The target is SlyA, a transcriptional regulator from Bacillota, and the sequence shown may be one domain of it.

Target sequence: MEEKVLIGFLIKQIHIAFETRCHKNLQRYNLTPSQMDVLLYLKKHEEDTLTQRDLETGLTLKNPTVTGLLNRLEEKGFITREQNLNDKRSKFIKMTDKSERVLEDAYLYIQELDAKMLNGISEEEQEQLFKHIYKILDNLK

The starting binder is a three-helix miniprotein of 64 residues: MLMFAIERLERRMGSPEDRARFAVLARRLVRWVRENGLSGLPSREQVRRFRRESPEFDALLRAQ

The site is mostly helical. It includes the target's Leu40, Lys43 and Lys44, a stretch from Leu103 to Leu118, and another from Glu123 to Lys141, where the aromatic Phe130 and Tyr134 lie among charged side chains. The binder meets it mainly with its first two helices.

All structures here are computed, and each outcome is a predicted change in binding that has not been measured. Every design alters the binder alone and is compared with the best design so far.

What happens with glycine in place of Pro16, asparagine in place of Arg21 and aspartate in place of Arg28, all in the second helix?

Prediction: The design ranks far lower, and no reliable complex emerges. Pro16 lay against the target's Tyr134 and Lys135, while the arginines formed salt bridges with its Glu127 and Glu123. Removing positive charges and putting an acid near Glu123 plausibly hurts, though the three changes cannot be separated.

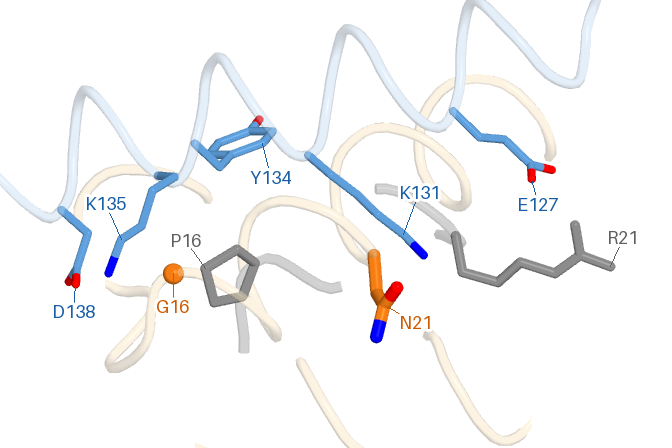
Glycine in place of Pro16 and asparagine in place of Arg21 near the target's Glu127, Tyr134 and Lys135, with old side chains gray, new ones orange and target residues blue. The close-ups each come from a single predicted structure, whose polar contacts are dashed; the text goes by what most predictions agree on, which may be fewer bonds.

What about valine in place of Pro16, on its own?

Prediction: The predicted effect is positive, and this becomes the best design so far. Valine keeps the contact with the target's Tyr134 and trades Lys135 for Lys131. A small branched hydrocarbon may fit well between the ring and the lysine's carbon chain. Elsewhere, the binder's Met1 reaches the target's Leu103, while Glu10 and Ala20 lose some packing.

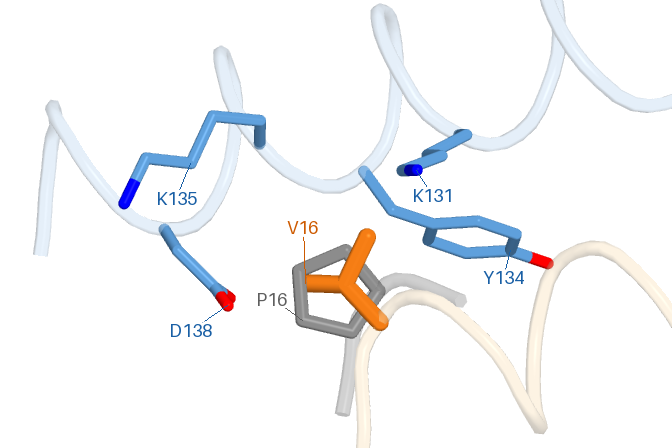
Valine in place of Pro16, with the target's Lys131, Tyr134 and Lys135.

How does the binder fare with asparagine in place of Val30, alanine in place of Glu53 and asparagine in place of Ser54?

Prediction: It ranks higher, and all three changes join Val16. In the second helix, Asn30 touches the target's Gln111 as valine did, and its amide adds a hydrogen bond to Tyr107. The binder's Arg34 also gains a hydrogen bond to Gln111. Positions 53 and 54 make no lasting target contact, so Asn30 is the likeliest contributor, although it is not tested alone.

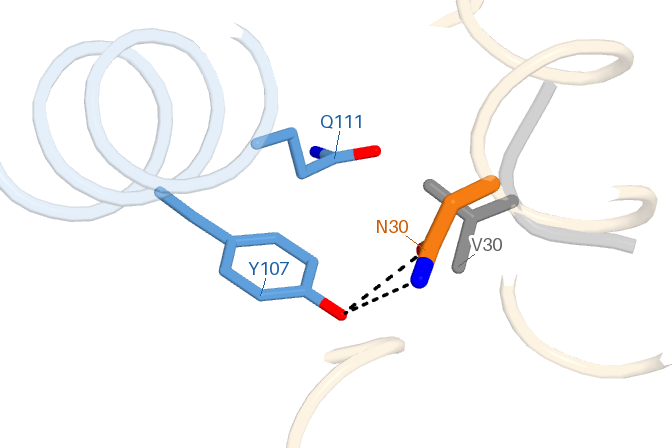
Asparagine in place of Val30, with the target's Tyr107 and Gln111.

What follows from leucine in place of Ile6, tyrosine in place of Val16 and alanine in place of Ser39?

Prediction: This combination ranks worse and is set aside. Position 6 only grazes the target's Tyr107, and position 39 its Glu104, before and after. Tyr16 keeps valine's partners and adds the target's Lys135, while the binder's Ala20 loses touch with Glu127. The larger ring may shift the second helix, but the contacts give no clear cause.

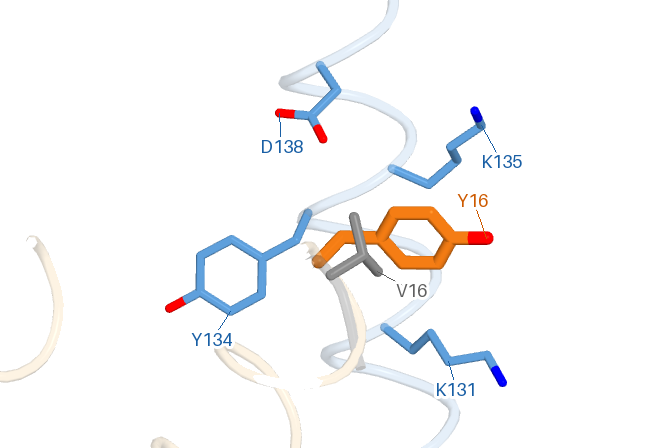
Tyrosine in place of Val16, with the target's Lys131, Tyr134 and Lys135.

Does asparagine in place of Gln64 make a difference?

Prediction: The ranking is essentially unchanged, and Gln64 stays. This is the binder's last residue, and neither amide holds a contact with the target, so shortening it probably leaves the interface alone.

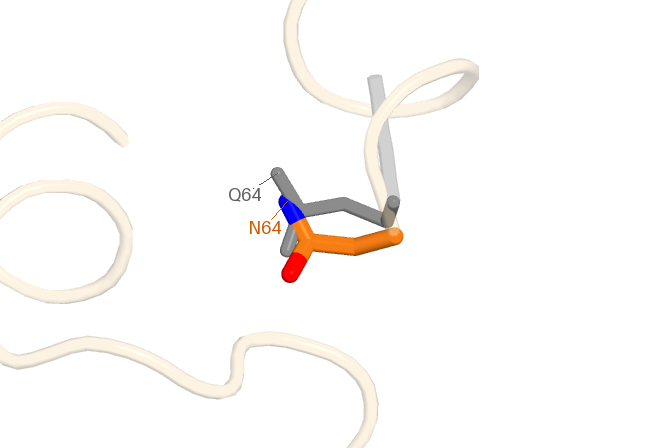
Asparagine in place of Gln64, with no target residue close enough to draw.

What does asparagine in place of Arg19 do?

Prediction: This single change is predicted to impair binding severely, leaving no dependable placement for the binder. From the second helix, Arg19 lies along the target's Tyr134 and forms a salt bridge with Asp138, despite the like charge of Lys141 nearby. Short, neutral asparagine presumably supplies neither the reach nor the charge.

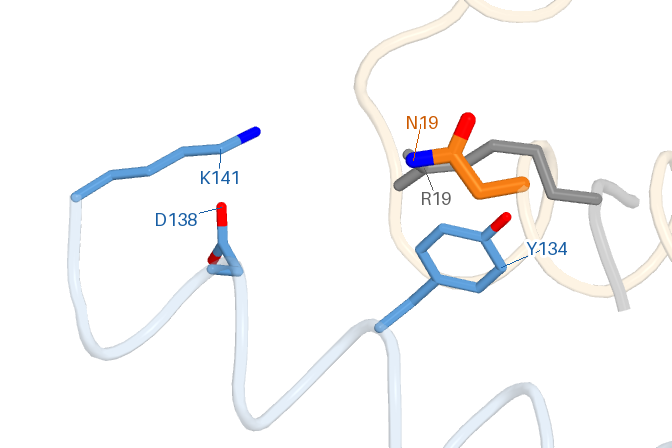
Asparagine in place of Arg19, with the target's Tyr134, Asp138 and Lys141.

How do isoleucine in place of Met3 and leucine in place of Ala23 work out?

Prediction: The pair ranks far lower. Ile3 rests on the target's Tyr107, as methionine did. Leu23, in the second helix, keeps alanine's contact with the target's Phe130 and extends to Tyr134, but the binder's Arg27 comes off Leu118 and its Ala20 off Glu127. Extra bulk may prop the helix away from the target, though Ile3 could share the blame.

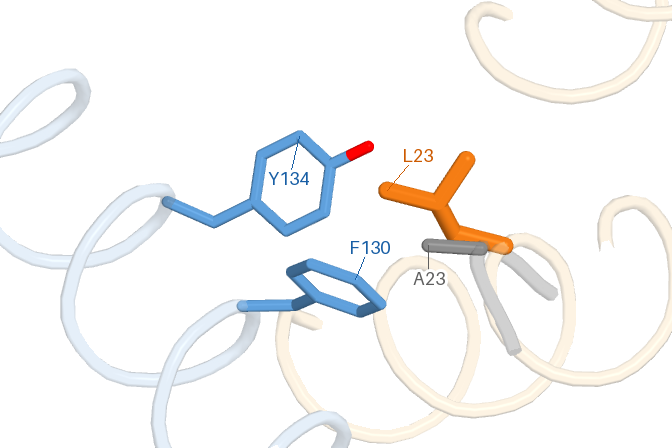
Leucine in place of Ala23, with the target's Phe130 and Tyr134.

What comes of valine in place of Leu2, aspartate in place of Phe4 and lysine in place of Arg19?

Prediction: The predicted effect is negative. In the first helix, Val2 gives up a faint contact with the target's Tyr107, and Asp4 loses the ring's packing against Lys43 and Lys44, forming no steady salt bridge in return. Lys19 still touches the target's Tyr134 but no longer pairs with Asp138. Either loss could matter, and positive charge alone evidently does not preserve that pairing.

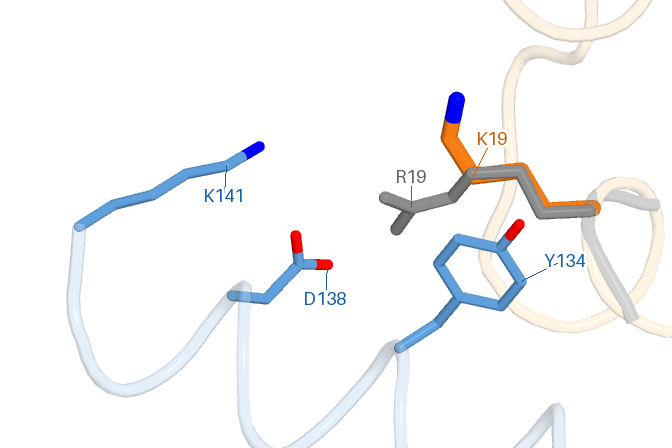
Lysine in place of Arg19, with the target's Tyr134, Asp138 and Lys141.

What is the effect of lysine in place of Arg28 and histidine in place of Gly40?

Prediction: The design ranks lower. Lys28 retains the salt bridge to the target's Glu123, and the binder's loop position 40 has no steady partner either way. Its Glu17 and Ala20 lose contact with the target's Lys131 and Glu127, respectively. The loop may need glycine's flexibility, or lysine may hold the helix differently; the contacts do not settle it.

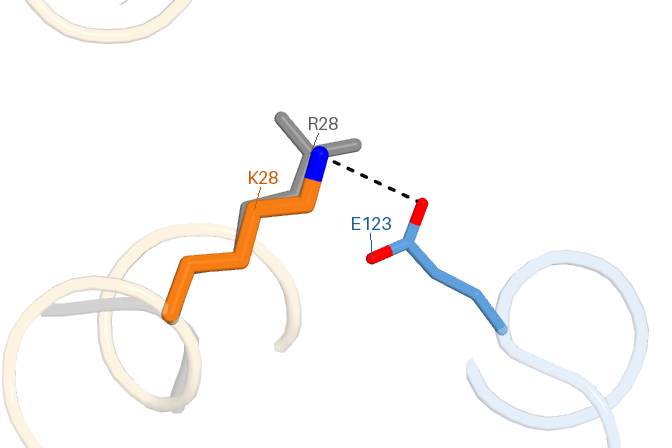
Lysine in place of Arg28, with the target's Glu123.

And phenylalanine in place of Arg19?

Prediction: It ranks far worse, with no trustworthy model of the complex. A ring could in principle stack on the target's Tyr134, but it offers nothing to Asp138. Taken with the asparagine and lysine designs, this suggests that the position needs arginine's combination of length and a broad charged tip.

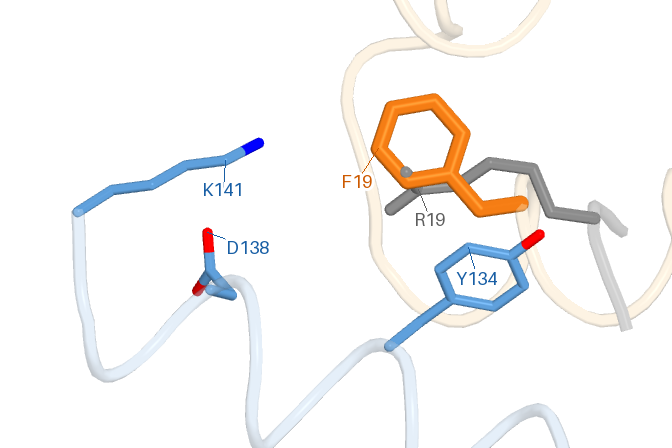
Phenylalanine in place of Arg19, with the target's Tyr134, Asp138 and Lys141.

What happens with alanine in place of Ser43 and glutamine in place of Arg52, both in the third helix?

Prediction: The pair is predicted to improve binding and is carried forward in the best design so far. Neither position has a steady target contact, before or after. The binder's Asn30 now also packs against the target's Tyr107, while Ala20 loses Glu127. Alanine favors helices and might steady the fold, but the contacts explain little of the gain.

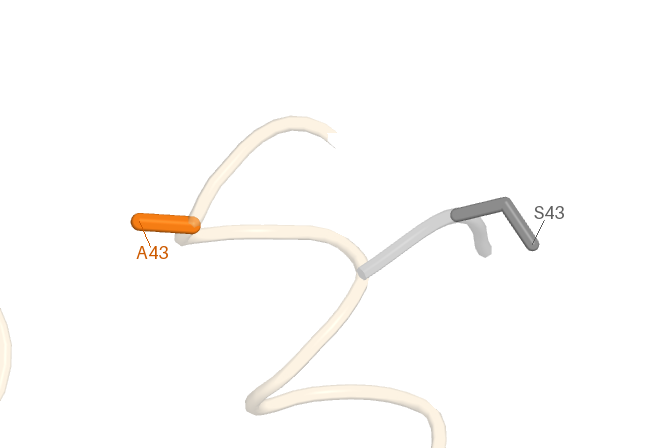
Alanine in place of Ser43, with the old binder laid onto the new pose and no target residue close enough to draw.

How does the design respond to phenylalanine in place of Leu2, leucine in place of Glu10 and proline in place of Val24?

Prediction: The predicted effect is strongly negative, and the binder has no convincing position on the target. Leucine cannot reproduce Glu10's hydrogen bond to the target's Tyr134. Val24 sat against the target's Glu123, Glu127 and Phe130, and proline, lacking a backbone amide hydrogen, may disrupt the middle of the second helix. Leu2 only brushed the target's Tyr107, but no change is isolated here.

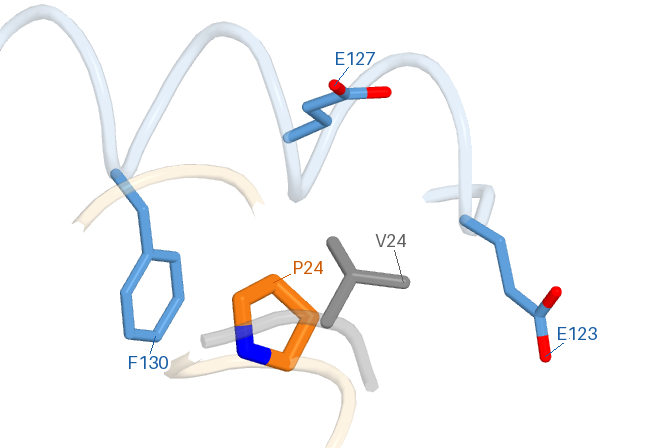
Proline in place of Val24, with the target's Glu123, Glu127 and Phe130.

What about methionine in place of Glu17, leucine in place of Ala23 and alanine in place of Ser39?

Prediction: This design ranks worse. Met17 hardly reaches the target's Lys131, against which glutamate packed, and Ala39 lacks the hydroxyl that now hydrogen bonds to the target's Glu104. Leu23 again spans the target's Phe130 and Tyr134. Both designs containing it fall behind, which hints that the added contact is no benefit, though each carries other changes.

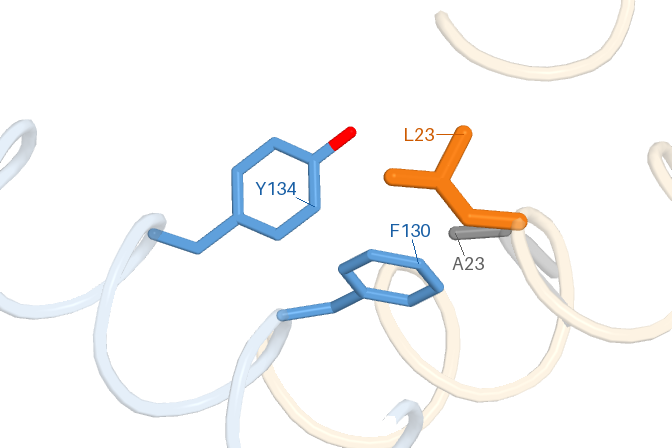
Leucine in place of Ala23, shown beside the target's Phe130 and Tyr134.

What do tryptophan in place of Leu2 and tryptophan in place of Arg27 bring?

Prediction: Together they rank far lower and yield no credible complex. Arg27, in the second helix, forms a salt bridge with the target's Asp114, hydrogen bonds to Gln126 and lies against Leu118 and Phe130. A rigid, uncharged indole is unlikely to serve all these partners. That seems the larger loss, although bulk at the peripheral position 2 may also count.

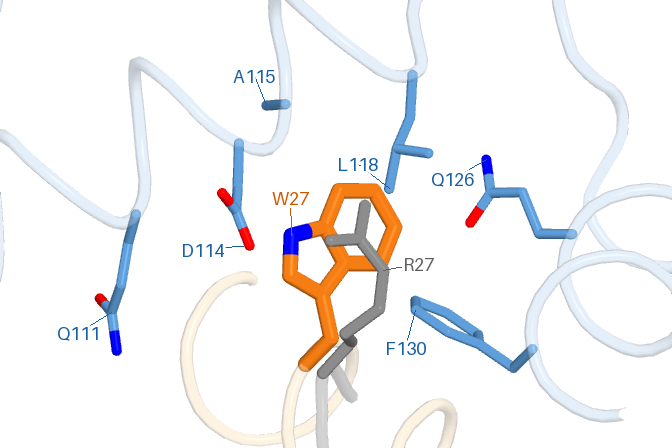
Tryptophan in place of Arg27, with the target's Asp114, Leu118, Gln126 and Phe130.

How does glutamine in place of Met3 compare?

Prediction: The change is predicted to impair binding. Gln3 still touches the target's Tyr107 and adds a backbone hydrogen bond to it. The binder's Leu2 also settles against that ring, but Asn30 stops packing there. Methionine's flexible, nonpolar chain may suit the ring better, and a new hydrogen bond need not make up the difference.

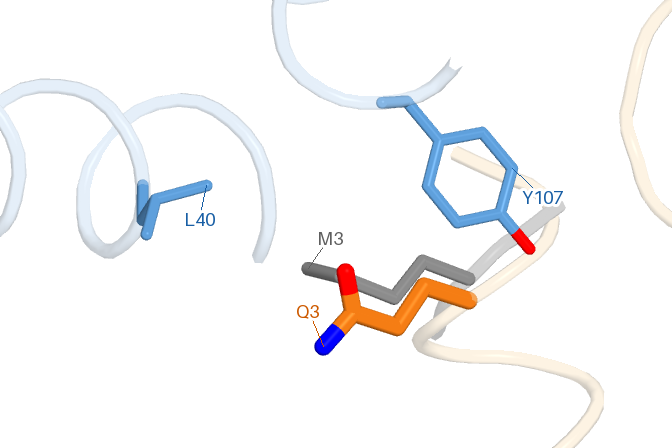
Glutamine in place of Met3, with the target's Leu40 and Tyr107.

What results from tyrosine in place of Phe4 and lysine in place of Ala23?

Prediction: The design ranks lower. Tyr4 stays against the target's Lys43 and Lys44 but exchanges packing on Leu40 for a hydrogen bond to its backbone. Lys23 touches the target's Phe130 as alanine did, and the binder's Ser39 loses its bond to Glu104. Putting polar groups into either nonpolar contact may carry a cost.

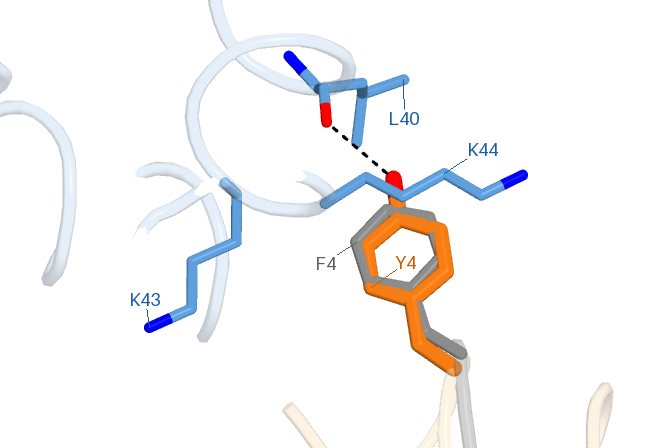
Tyrosine in place of Phe4, with the target's Leu40, Lys43 and Lys44.

What happens with isoleucine in place of Ala20?

Prediction: This change alone ranks far worse. Ala20, in the second helix, sits against the target's Phe130 and Lys131. Isoleucine keeps Lys131 but swaps Phe130 for Tyr134, while the binder's Val16 and Arg19 both stop packing on Tyr134, and Val16 also leaves Lys131. The larger side chain appears to wedge its neighbors off the target.

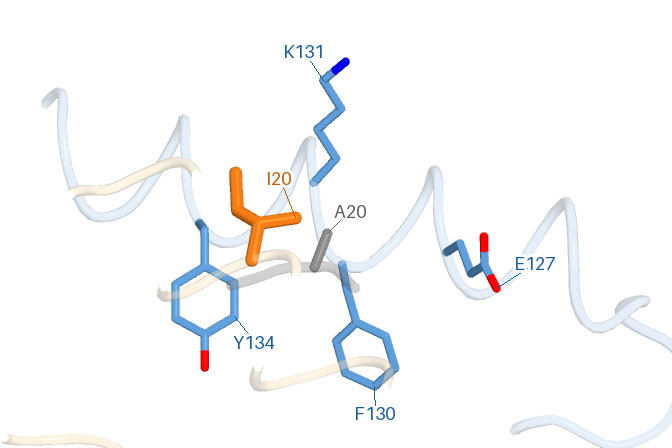
Isoleucine in place of Ala20, with the target's Phe130, Lys131 and Tyr134.

What is the effect of leucine in place of Arg34?

Prediction: The design ranks about level, so Arg34 remains. Late in the second helix, leucine preserves the packing against the target's Leu108 but cannot hydrogen bond to Gln111. The bond between the binder's Ser39 and the target's Glu104 also disappears. These polar links may contribute little, or the leucine contact may compensate for them.

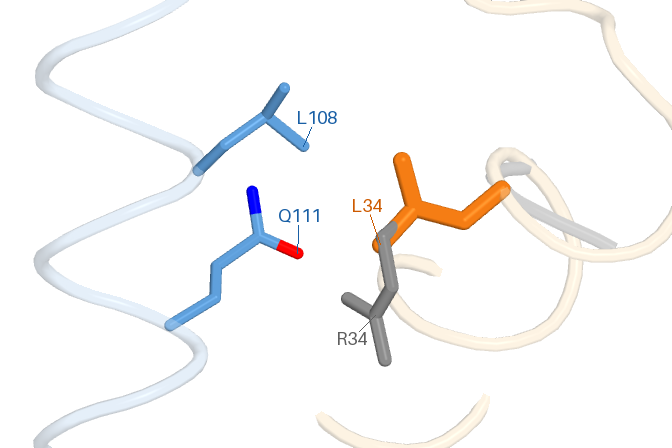
Leucine in place of Arg34, with the target's Leu108 and Gln111.

How does the binder fare with glutamine in place of Phe4?

Prediction: The predicted effect is negative and large. Gln4 touches the target's Lys43 and hydrogen bonds to its backbone, but loses the ring's contacts with Leu40 and Lys44. Along with the aspartate and tyrosine designs, this suggests that the patch prefers a broad nonpolar surface against the leucine and the lysines' carbon chains.

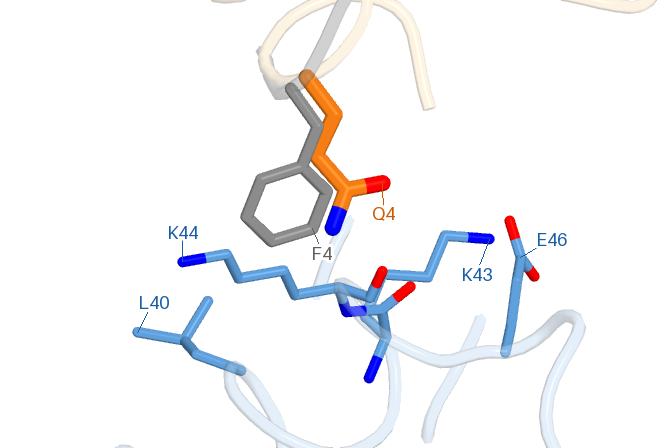
Glutamine in place of Phe4, with the target's Leu40, Lys43 and Lys44.

The best design overall carries Val16, Asn30, Ala43, Gln52, Ala53 and Asn54. It ranks far higher than the starting binder, and its interface is predicted with confidence.

Final sequence: MLMFAIERLERRMGSVEDRARFAVLARRLNRWVRENGLSGLPAREQVRRFRQANPEFDALLRAQ

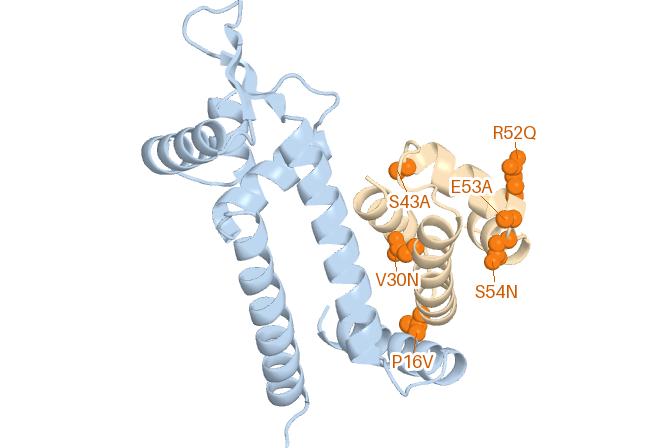
The whole final complex, with the target pale blue, the binder pale orange and side chains that differ from the start as orange spheres.

The predictions favor a binder whose second helix lies close against the target's Phe130, Lys131 and Tyr134. Single changes support a compact valine at binder position 16, arginine at 19 to reach Asp138, and a small alanine at 20. Combined changes suggest, less firmly, keeping Ala23 and Val24 against Phe130, arginines at 21, 27 and 28 facing the target's Glu127, Asp114 and Glu123, and asparagine at 30 beside Tyr107 and Gln111. Position 34 accepts either arginine or leucine.

In the first helix, the predictions favor nonpolar side chains: methionine at 3 against the target's Tyr107, and phenylalanine at 4 against Leu40, Lys43 and Lys44. They argue against bulk at binder position 20 and probably 23, replacing Arg19, proline in the middle of the second helix, and trading the nonpolar packing at 3 or 4 for a hydrogen bond.